# Fitting a nanobody to a lipocalin-like protein from Pontibacter

A protein surface that mixes oily side chains with charged ones poses an awkward chemical problem. Covering the hydrophobic groups is favorable, but it can also strip water from neighboring charges, which then need suitable partners. The site considered here, on a lipocalin-like domain-containing protein from Pontibacter, was such a surface, with leucine and phenylalanine lying among acidic and basic residues on a set of strands and adjoining loops.

The target sequence was: MKKTTYVVYLGFIALTTLTACFEVEEPAPSFDAESVKASVQGRWAVEKVSNKLCRDNSCTSNTVAGTPQEYFEFRADSAYVLRTGASINATLCDAYKAEYDQGGVILLSNASRKERFKIVELKANKAVMESTFTGRDPAAVFTDTYYLYR

The binder, a nanobody (VHH), started as: QVQLVESGGGSVQAGGSLRLSCAASGNIRMFFAMGWFRQGPGKEREGVASILINYGYTYYTDSVKGRFTISQDNAKNTIYLQMNSLKPEDTAMYFCAGTSDRGFDYNYPGDYSYWGRGTQVTVSS

Folding the sequences together gives this model.
């Protein structure tokens, strides 16, 4: 009687422990390089850009609506970008080599620039990607978040 | 090429105020940062104030903190330097500068690729 009762309660406790493992079943989205490359192809308009600067545990941010001229276009191992404030001549885009790494990372590079973007949301008609960098002052951390649509 | 044109320089007595303007011929949102440098007689050009155009964050050299204010007006493609409580040691040629490079230092002229011709500020007595 006592032995059978303890086994039943231990089984119930073990089931409660298995319920705690339930929280692990909602992992963050994972992005493999080939899936990201395939899904991002084509032209994306810019809905808005969030420009954030964090320094000494204090952050400020500013959000600017995209214009009809602004886009990111991914073509295989290349990308073509026209951004607010990116060019004096609004009819000329920046051309990049595009490299796709694990974890939703896209590296855009050319002779003048290297930019690292991390995909944080990727759907058929919406994408959100972040670029985090520092300047000469490593205490100043910049995060630009691009909200794209098509 | 984008041109930068300063205005608002002149002569003023110590304790007075001046407002410098720097008008860009293009959209200032193309710049990562814009700022003001100054060069006094026999001195090297030094950074005064800068603003991160898309972030609004500002930098000031210690000698002007609390007296000078940098600001921007995107609609006019212009930055300003409001200079209050002016001192004789503020006498210099003031230059507007801009950079599209993210690896900038506000006090390093070599990080800036766009320059105005300068406007003279003279603070007497």
């Amino acid at each position: 009687m006592k032995k059978t009762t303890y086994v039943v309660y231990l089984g119930f406790i073990a089931l409660t422990t298995l319920t705690a493992c339930f929280e692990v079943e909602e992992p963050a989205p994972s992005f493999d390089a080939e899936s990201v490359k395939a899904s991002v192809q084509g032209r994306w308009a810019v809905e808005k850009v969030s420009n954030k600067l964090c320094r000494d545990n204090s952050c400020t941010s500013n959000t600017v609506a995209g214009t009809p001229q602004e886009y990111f276009e991914f073509r295989a191992d290349s990308a073509y970008v026209l951004r607010t404030g990116a060019s004096i001549n609004a009819t000329l885009c920046d051309a990049y080599k595009a490299e796709y790494d694990q974890g939703g990372v896209i590296l855009l590079s050319n002779a003048s620039r290297k930019e690292r973007f991390k995909i944080v949301e990727l759907k058929a008609n919406k994408a959100v990607m972040e670029s985090t960098f520092t300047g000469r002052d490593p205490a100043a951390v910049f995060t630009d978040t691009y909200y794209l649509y098509r | 090429q984008v041109q930068l044109v300063e205005s608002g320089g002149g002569s003023v007595q110590a304790g007075g105020s001046l407002r410098l303007s720097c008008a860009a011929s293009g959209n200032i949102r193309m710049f990562f940062a814009m700022g003001w440098f100054r060069q006094g007689p026999g001195k090297e050009r030094e950074g005064v104030a800068s603003i991160l155009i898309n972030y609004g964050y500002t930098y000031y050299t210690d000698s002007v903190k609390g007296r000078f204010t940098i600001s921007q007006d995107n609609a006019k493609n212009t930055i300003y330097l409001q200079m209050n409580s002016l001192k004789p040691e503020d006498t210099a040629m003031y230059f507007c500068a801009g950079t599209s490079d993210r690896g900038f230092d506000y006090n390093y002229p070599g990080d800036y690729s766009y320059w105005g011709r300068g406007t003279q500020v003279t603070v007497s007595s």

All the structures and binding effects described here were computed, and none was measured. Residues are numbered sequentially along each chain, without an antibody numbering scheme.

In the starting model, all three of the nanobody's binding loops reached the target. In CDR1, Arg29 lay against target Val64 and Thr84, and Met30 against target Gly85. CDR2 covered the strand running from target Asn51 to Arg55, while CDR3 met the region around target Phe133 and Arg136. A script chose the substitutions, and each candidate was built on and compared with the best design so far, called the template.

1. The first candidate was F32I+Y114R. In CDR1, binder Phe32 rested against target Phe133 and Phe142, whereas Tyr114 in CDR3 had no consistent partner. Predicted binding was about the same, and the starting design remained the template. Ile32 touched only Phe133, and Arg114 made no lasting contact. Elsewhere, binder Phe104 gained contact with target Phe142 and a backbone-to-backbone hydrogen bond with target Arg136, against which binder Asp111 now also packed. These gains may have offset the loss of the ring at position 32.

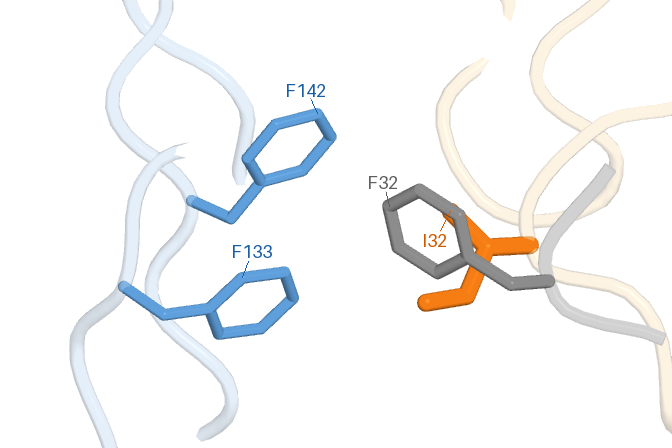
F32I is shown beside target Phe133 and Phe142, with the old side chain in gray, the new one in orange and the target's residues in blue. Each close-up shows one of several predicted models, with close polar atoms joined by dashes; the text goes by what most predictions agree on, which may be fewer bonds.

2. Y55H+D111Y altered CDR2 and CDR3 together. Binder Tyr55 sat among target Asn51, Lys52, Leu53 and Phe142 and hydrogen-bonded to Asp144, while binder Asp111 formed a salt bridge with target Arg136. The pair was predicted to weaken binding greatly and was discarded. No reliable bound arrangement emerged, so the new contacts could not be read. Losing the tyrosine's fit, the salt bridge or both could have been responsible.

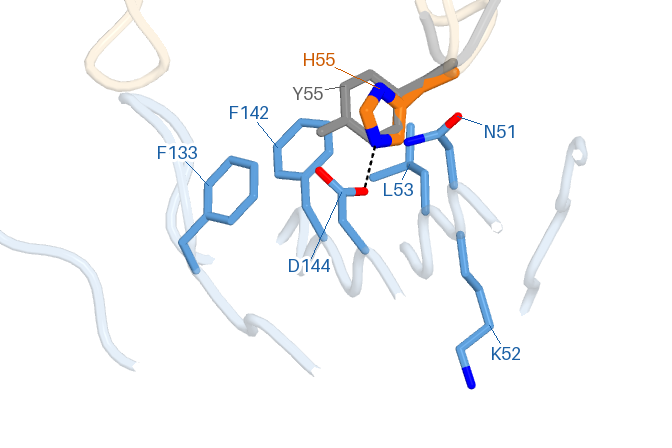
Y55H is shown with target Asn51, Lys52, Leu53, Phe133, Phe142 and Asp144.

3. G103D put an acidic side chain on a CDR3 glycine whose backbone hydrogen-bonded to target Arg136. Predicted binding was stronger, and this candidate became the template. Asp103 preserved the backbone bond and added a salt bridge to the same arginine. The likely benefit was a negative charge placed where the loop already held it close to a positive partner.

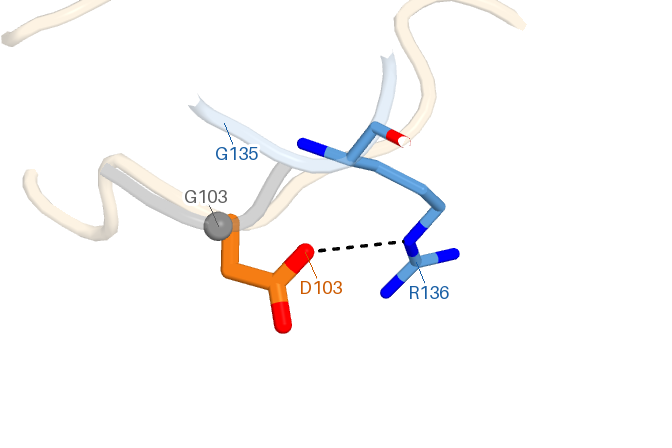
G103D is shown next to target Gly135 and Arg136.

4. N54S+G56R changed CDR2, where Asn54 touched target Asn51 and Gly56 had no persistent contact. Together the substitutions were predicted to strengthen binding, and both were carried forward. Ser54 still met Asn51, Arg56 just grazed target Asn62, and a contact between binder Asn27 and target Gly85 disappeared. These contacts did not explain the gain, and neither substitution could be credited alone.

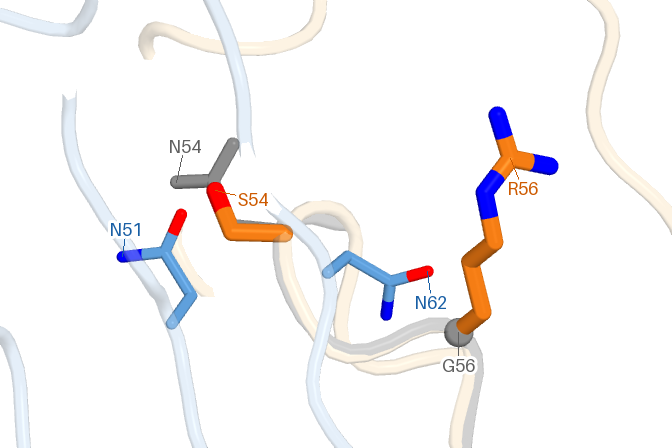
N54S+G56R is shown with target Asn51 and Asn62.

5. Y57R replaced a CDR2 tyrosine that lay across target Leu53 and Arg55. Predicted binding became much weaker, so the template kept its tyrosine. Arg57 still reached Leu53 and made a hydrogen bond to target Thr60, but its positive charge sat close to that of target Arg55. Repulsion, together with the loss of a flat ring against that arginine, probably outweighed the new bond.

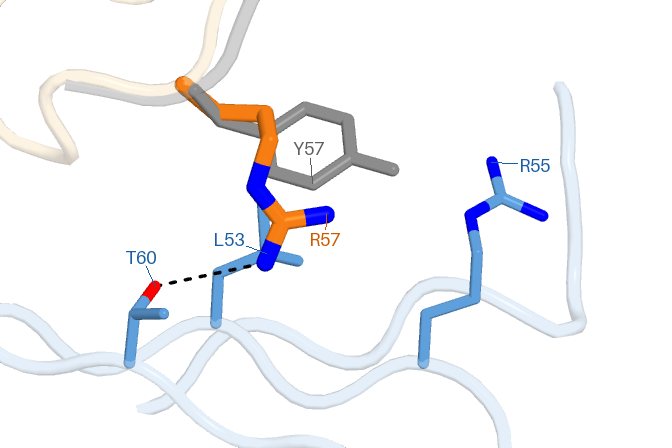
Y57R is shown among target Leu53, Arg55 and Thr60.

6. Y59F removed the hydroxyl from a CDR2 tyrosine that only brushed target Arg55. Predicted binding was essentially unchanged, and the substitution was not kept. Phe59 had no stable contact with the target, suggesting that the original glancing touch had contributed little.

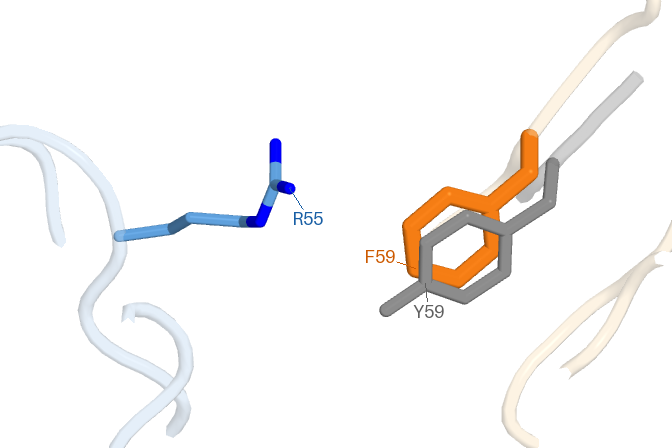
Y59F is shown with target Arg55.

7. R102L exchanged a charged CDR3 residue for a hydrophobic one. Binder Arg102 formed salt bridges with target Glu115 and Asp144 and leaned on Phe133, although it also lay near the like charge of target Arg83. The substitution was predicted to weaken binding sharply and was dropped. Leu102 maintained contact with Phe133 but could not pair with the acids, and binder Phe32 lost its own contact with Phe133. Hydrophobic contact alone apparently could not replace an arginine that offered both a nonpolar stem and a charged tip.

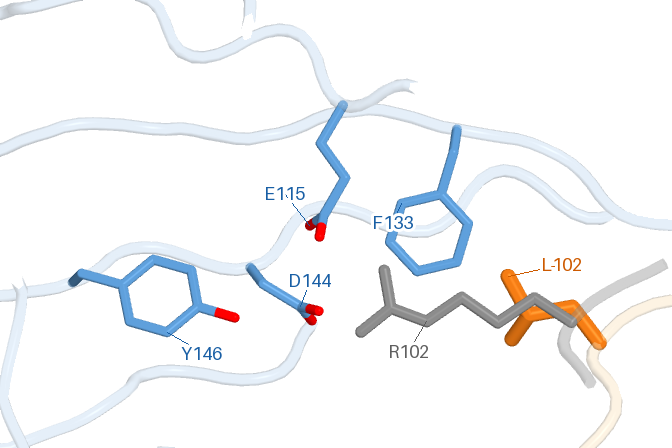
R102L is shown with target Glu115, Phe133, Asp144 and Tyr146.

8. Y59E+S100I changed binder Tyr59, at the edge of target Arg55, and Ser100, a CDR3 residue with no regular target partner. The candidate was level with the template in predicted binding and did not replace it. Neither new side chain engaged the target consistently. A glutamate near an arginine might have formed a salt bridge, but none appeared, perhaps because the distance or direction was unsuitable.

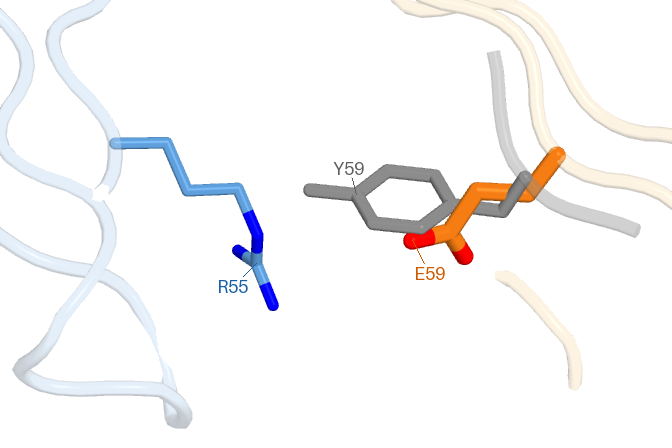
Y59E is shown alongside target Arg55.

9. S100T added a methyl group to that same unengaged CDR3 serine. It made no appreciable difference to predicted binding, and serine stayed. Thr100 also lacked a lasting contact, consistent with a position that had little direct part in recognition.

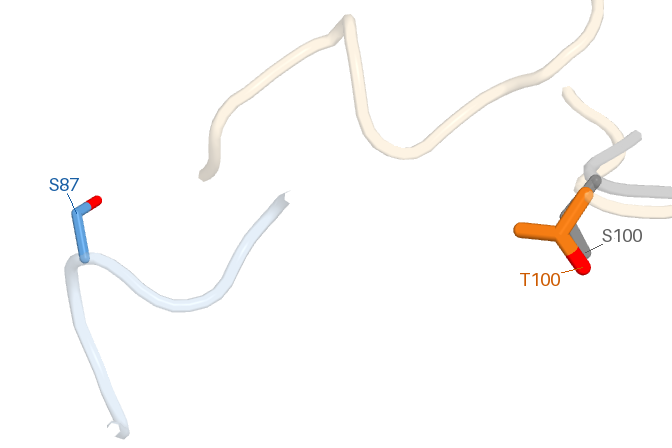
S100T is shown with target Ser87.

10. S54H introduced a ring into CDR2 where serine touched target Asn51. Predicted binding held roughly steady, leaving the template as it was. His54 met Asn51 just as serine and asparagine had, so this contact seemed to accept polar side chains of different sizes. Meanwhile, binder Arg102 lost both its salt bridge to target Glu115 and its proximity to target Arg83, changes that may have partly cancelled.

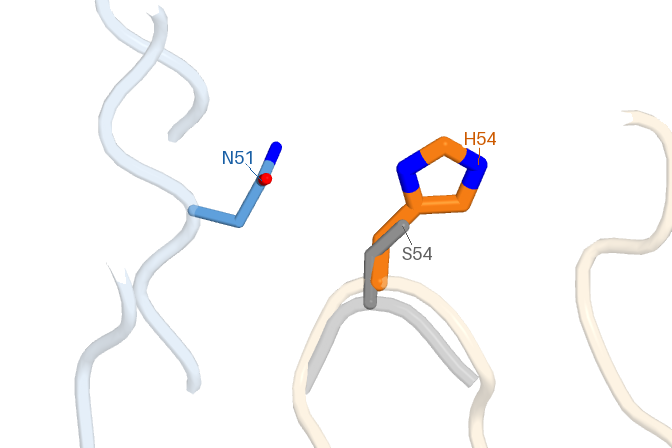
S54H is shown next to target Asn51.

11. S54N+D103Y restored the original asparagine beside target Asn51 and replaced binder Asp103, which held target Arg136 through packing, a backbone hydrogen bond and a salt bridge. Predicted binding was weaker, and neither substitution was retained. Asn54 still touched Asn51. Tyr103 lay against target Gly135 and Arg136, but the hydrogen bond and salt bridge were gone. Their loss was a plausible cause, given the earlier result for G103D, although the change at position 54 could also have contributed.

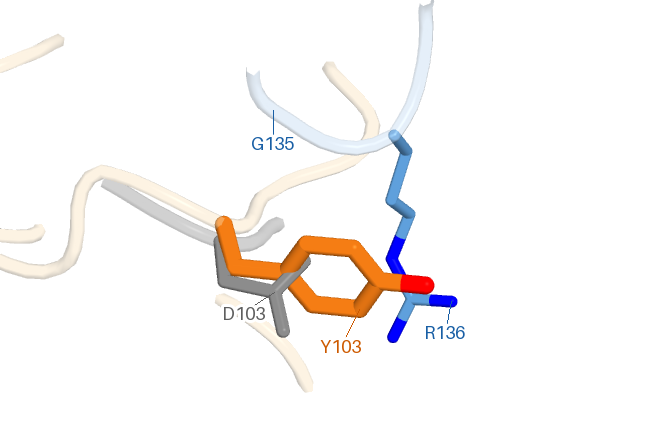
D103Y is shown with target Gly135 and Arg136.

12. Y106N put a small amide in place of a CDR3 tyrosine that had no sustained contact with the target. There was little change in predicted binding, and the template stood. Asn106 found no partner either, which suggested that the large ring was dispensable in this setting.

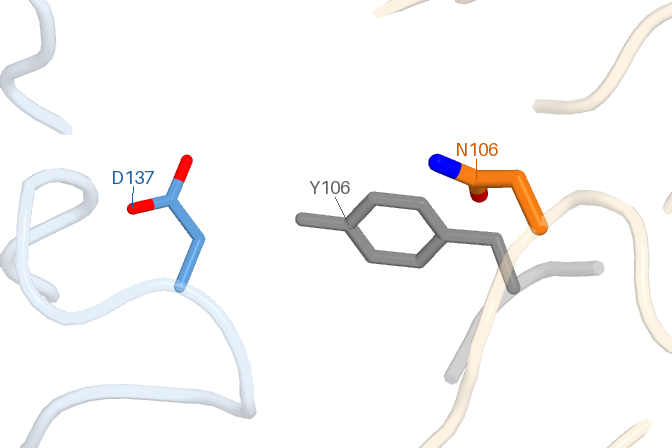
Y106N is shown with target Asp137.

13. Y55K+Y59H replaced two CDR2 tyrosines. Binder Tyr55 contacted target Asn51, Lys52, Leu53 and Phe142 and bonded to Asp144, while Tyr59 skimmed target Arg55. Predicted binding was far weaker, and the candidate was set aside. The nanobody could not be placed on the target with confidence. Because position 59 had tolerated other residues, suspicion fell on Lys55, which lacked a broad ring and may have brought positive charge near target Lys52. The paired change left that unproven.

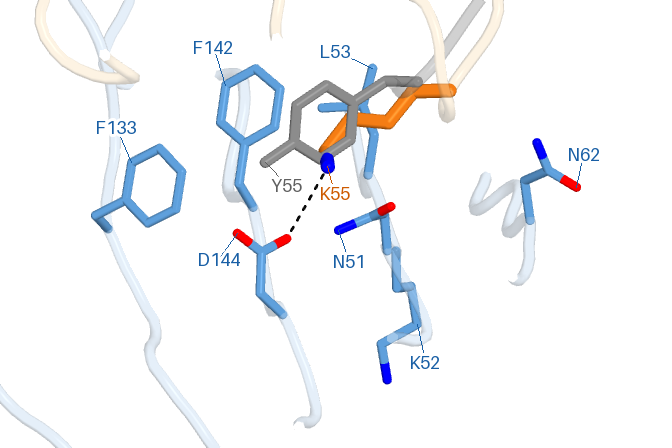
Y55K is shown with target Asn51, Lys52, Leu53, Asn62, Phe133, Phe142 and Asp144.

14. Y55F+Y57K removed the hydroxyl from binder Tyr55, the hydrogen-bond partner of target Asp144, and put lysine where Tyr57 covered target Leu53 and Arg55. This combination was predicted to weaken binding severely and was not adopted. It gave no dependable model of the complex. Lys57 may have been repelled by target Arg55, as proposed for Arg57, and phenylalanine could not supply the hydroxyl's hydrogen bond. The cost of losing that hydroxyl alone remained unknown.

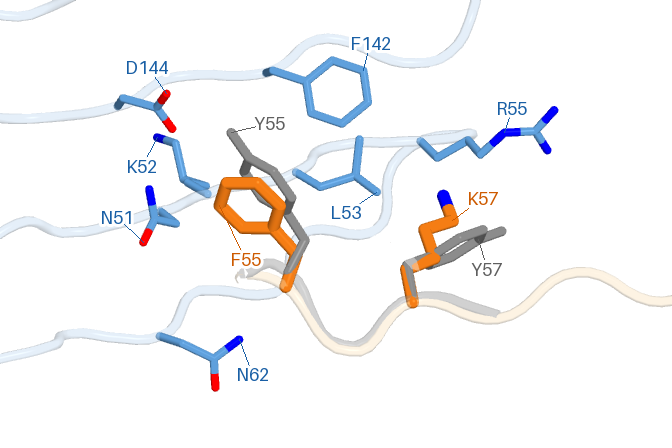
Y55F+Y57K is laid onto the earlier design's pose, with target Asn51, Lys52, Leu53, Arg55, Asn62, Phe142 and Asp144.

15. F104I swapped an aromatic ring for a branched aliphatic side chain at a CDR3 position in marginal contact with target Arg136. The substitution was predicted to strengthen binding and entered the template. Ile104 touched Arg136 just as lightly, so direct contact offered no explanation. Binder Arg102 was no longer close to target Arg83, however, and a small adjustment of the loop may have eased repulsion there.

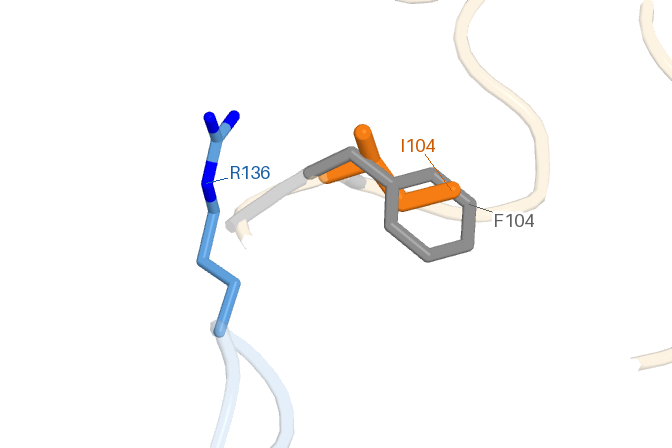
F104I is shown beside target Arg136.

16. Y57F took the hydroxyl off the CDR2 ring resting on target Leu53 and Arg55. Predicted binding was comparable to that of the template, which retained tyrosine. Phe57 preserved both contacts, and binder Tyr106 gained one with target Asp137. Set beside the candidates carrying arginine or lysine here, this suggested that an uncharged ring mattered more than its hydroxyl.

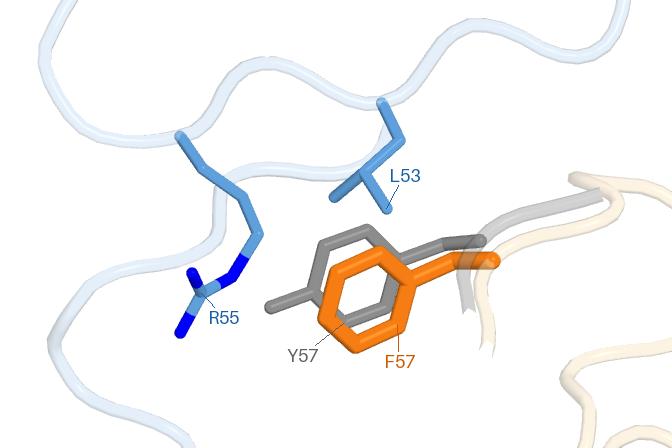
Y57F is shown with target Leu53 and Arg55.

17. N107G removed the side chain of a CDR3 asparagine that made no steady contact across the interface. Predicted binding hardly moved, and the substitution was left out. Gly107 was similarly unengaged, and any added backbone flexibility appeared to have little net effect.

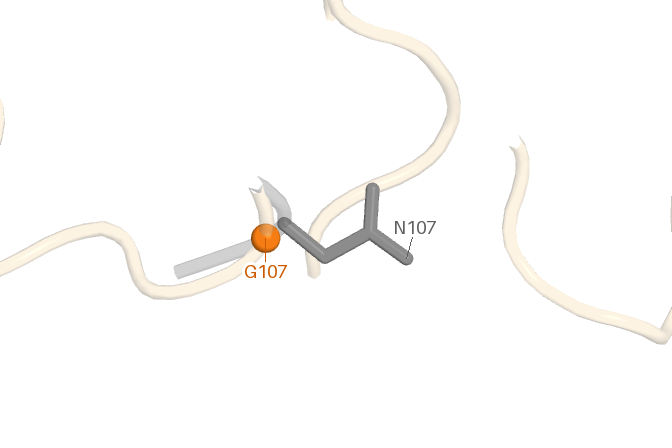
N107G is shown with no target residue close enough to be drawn.

18. P109S replaced a CDR3 proline that also lacked a regular target partner. Once again predicted binding was about the same, so the proline remained. Ser109 gained no persistent contact, and the modelled interface did not seem to depend on proline's rigidity at this position.

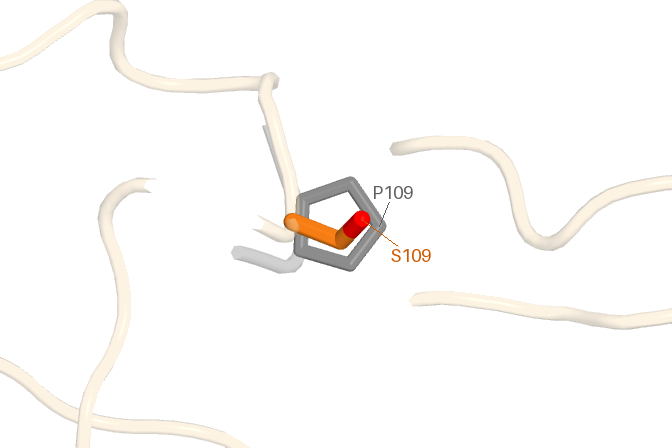
P109S is shown without target residues, as none lay near enough to draw.

The best design overall was candidate 15, which carried N54S+G56R+G103D+F104I. Its predicted binding was much stronger than that of the starting nanobody, and its interface was modelled with confidence.

Its sequence was: QVQLVESGGGSVQAGGSLRLSCAASGNIRMFFAMGWFRQGPGKEREGVASILISYRYTYYTDSVKGRFTISQDNAKNTIYLQMNSLKPEDTAMYFCAGTSDRDIDYNYPGDYSYWGRGTQVTVSS

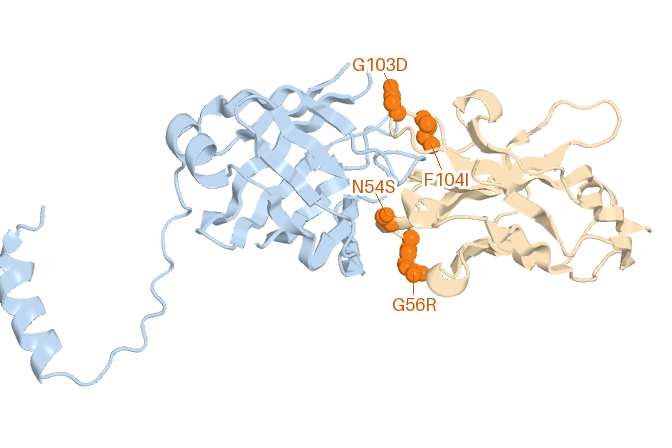
The whole final complex is shown with the target in pale blue, the binder in pale orange and the side chains that differ from the start as orange spheres.

Taken together, the predictions favored aromatic CDR2 side chains over the target's strands. Binder Tyr55 covered target Asn51, Lys52, Leu53 and Phe142 while bonding to Asp144. Every candidate that replaced it had much weaker predicted binding, though each also carried another substitution. Position 57 accepted tyrosine or phenylalanine against target Leu53 and Arg55. Binder Phe32 and Leu52 added hydrophobic cover around target Phe142, and Arg29 and Met30 reached the loop bearing target Thr84 and Gly85, but of these only Phe32 was varied.

In CDR3, the predictions favored acidic partners for target Arg136, supplied by Asp103 and Asp111, with the clearer evidence for Asp103. They also preferred isoleucine to phenylalanine at position 104, and arginine to leucine at 102. The reason for that last preference stayed uncertain, since in the final model Arg102 still lay on target Phe133 but lacked its earlier salt bridges and sat near target Arg113. Binder position 54 kept its contact with several polar side chains, while the changes tried at 59, 100, 106, 107 and 109 offered no evident gain. The moves to avoid, by these predictions, were replacing binder Tyr55, putting a positive charge at position 57, trading Arg102 for a purely hydrophobic residue, and removing the acids that met target Arg136.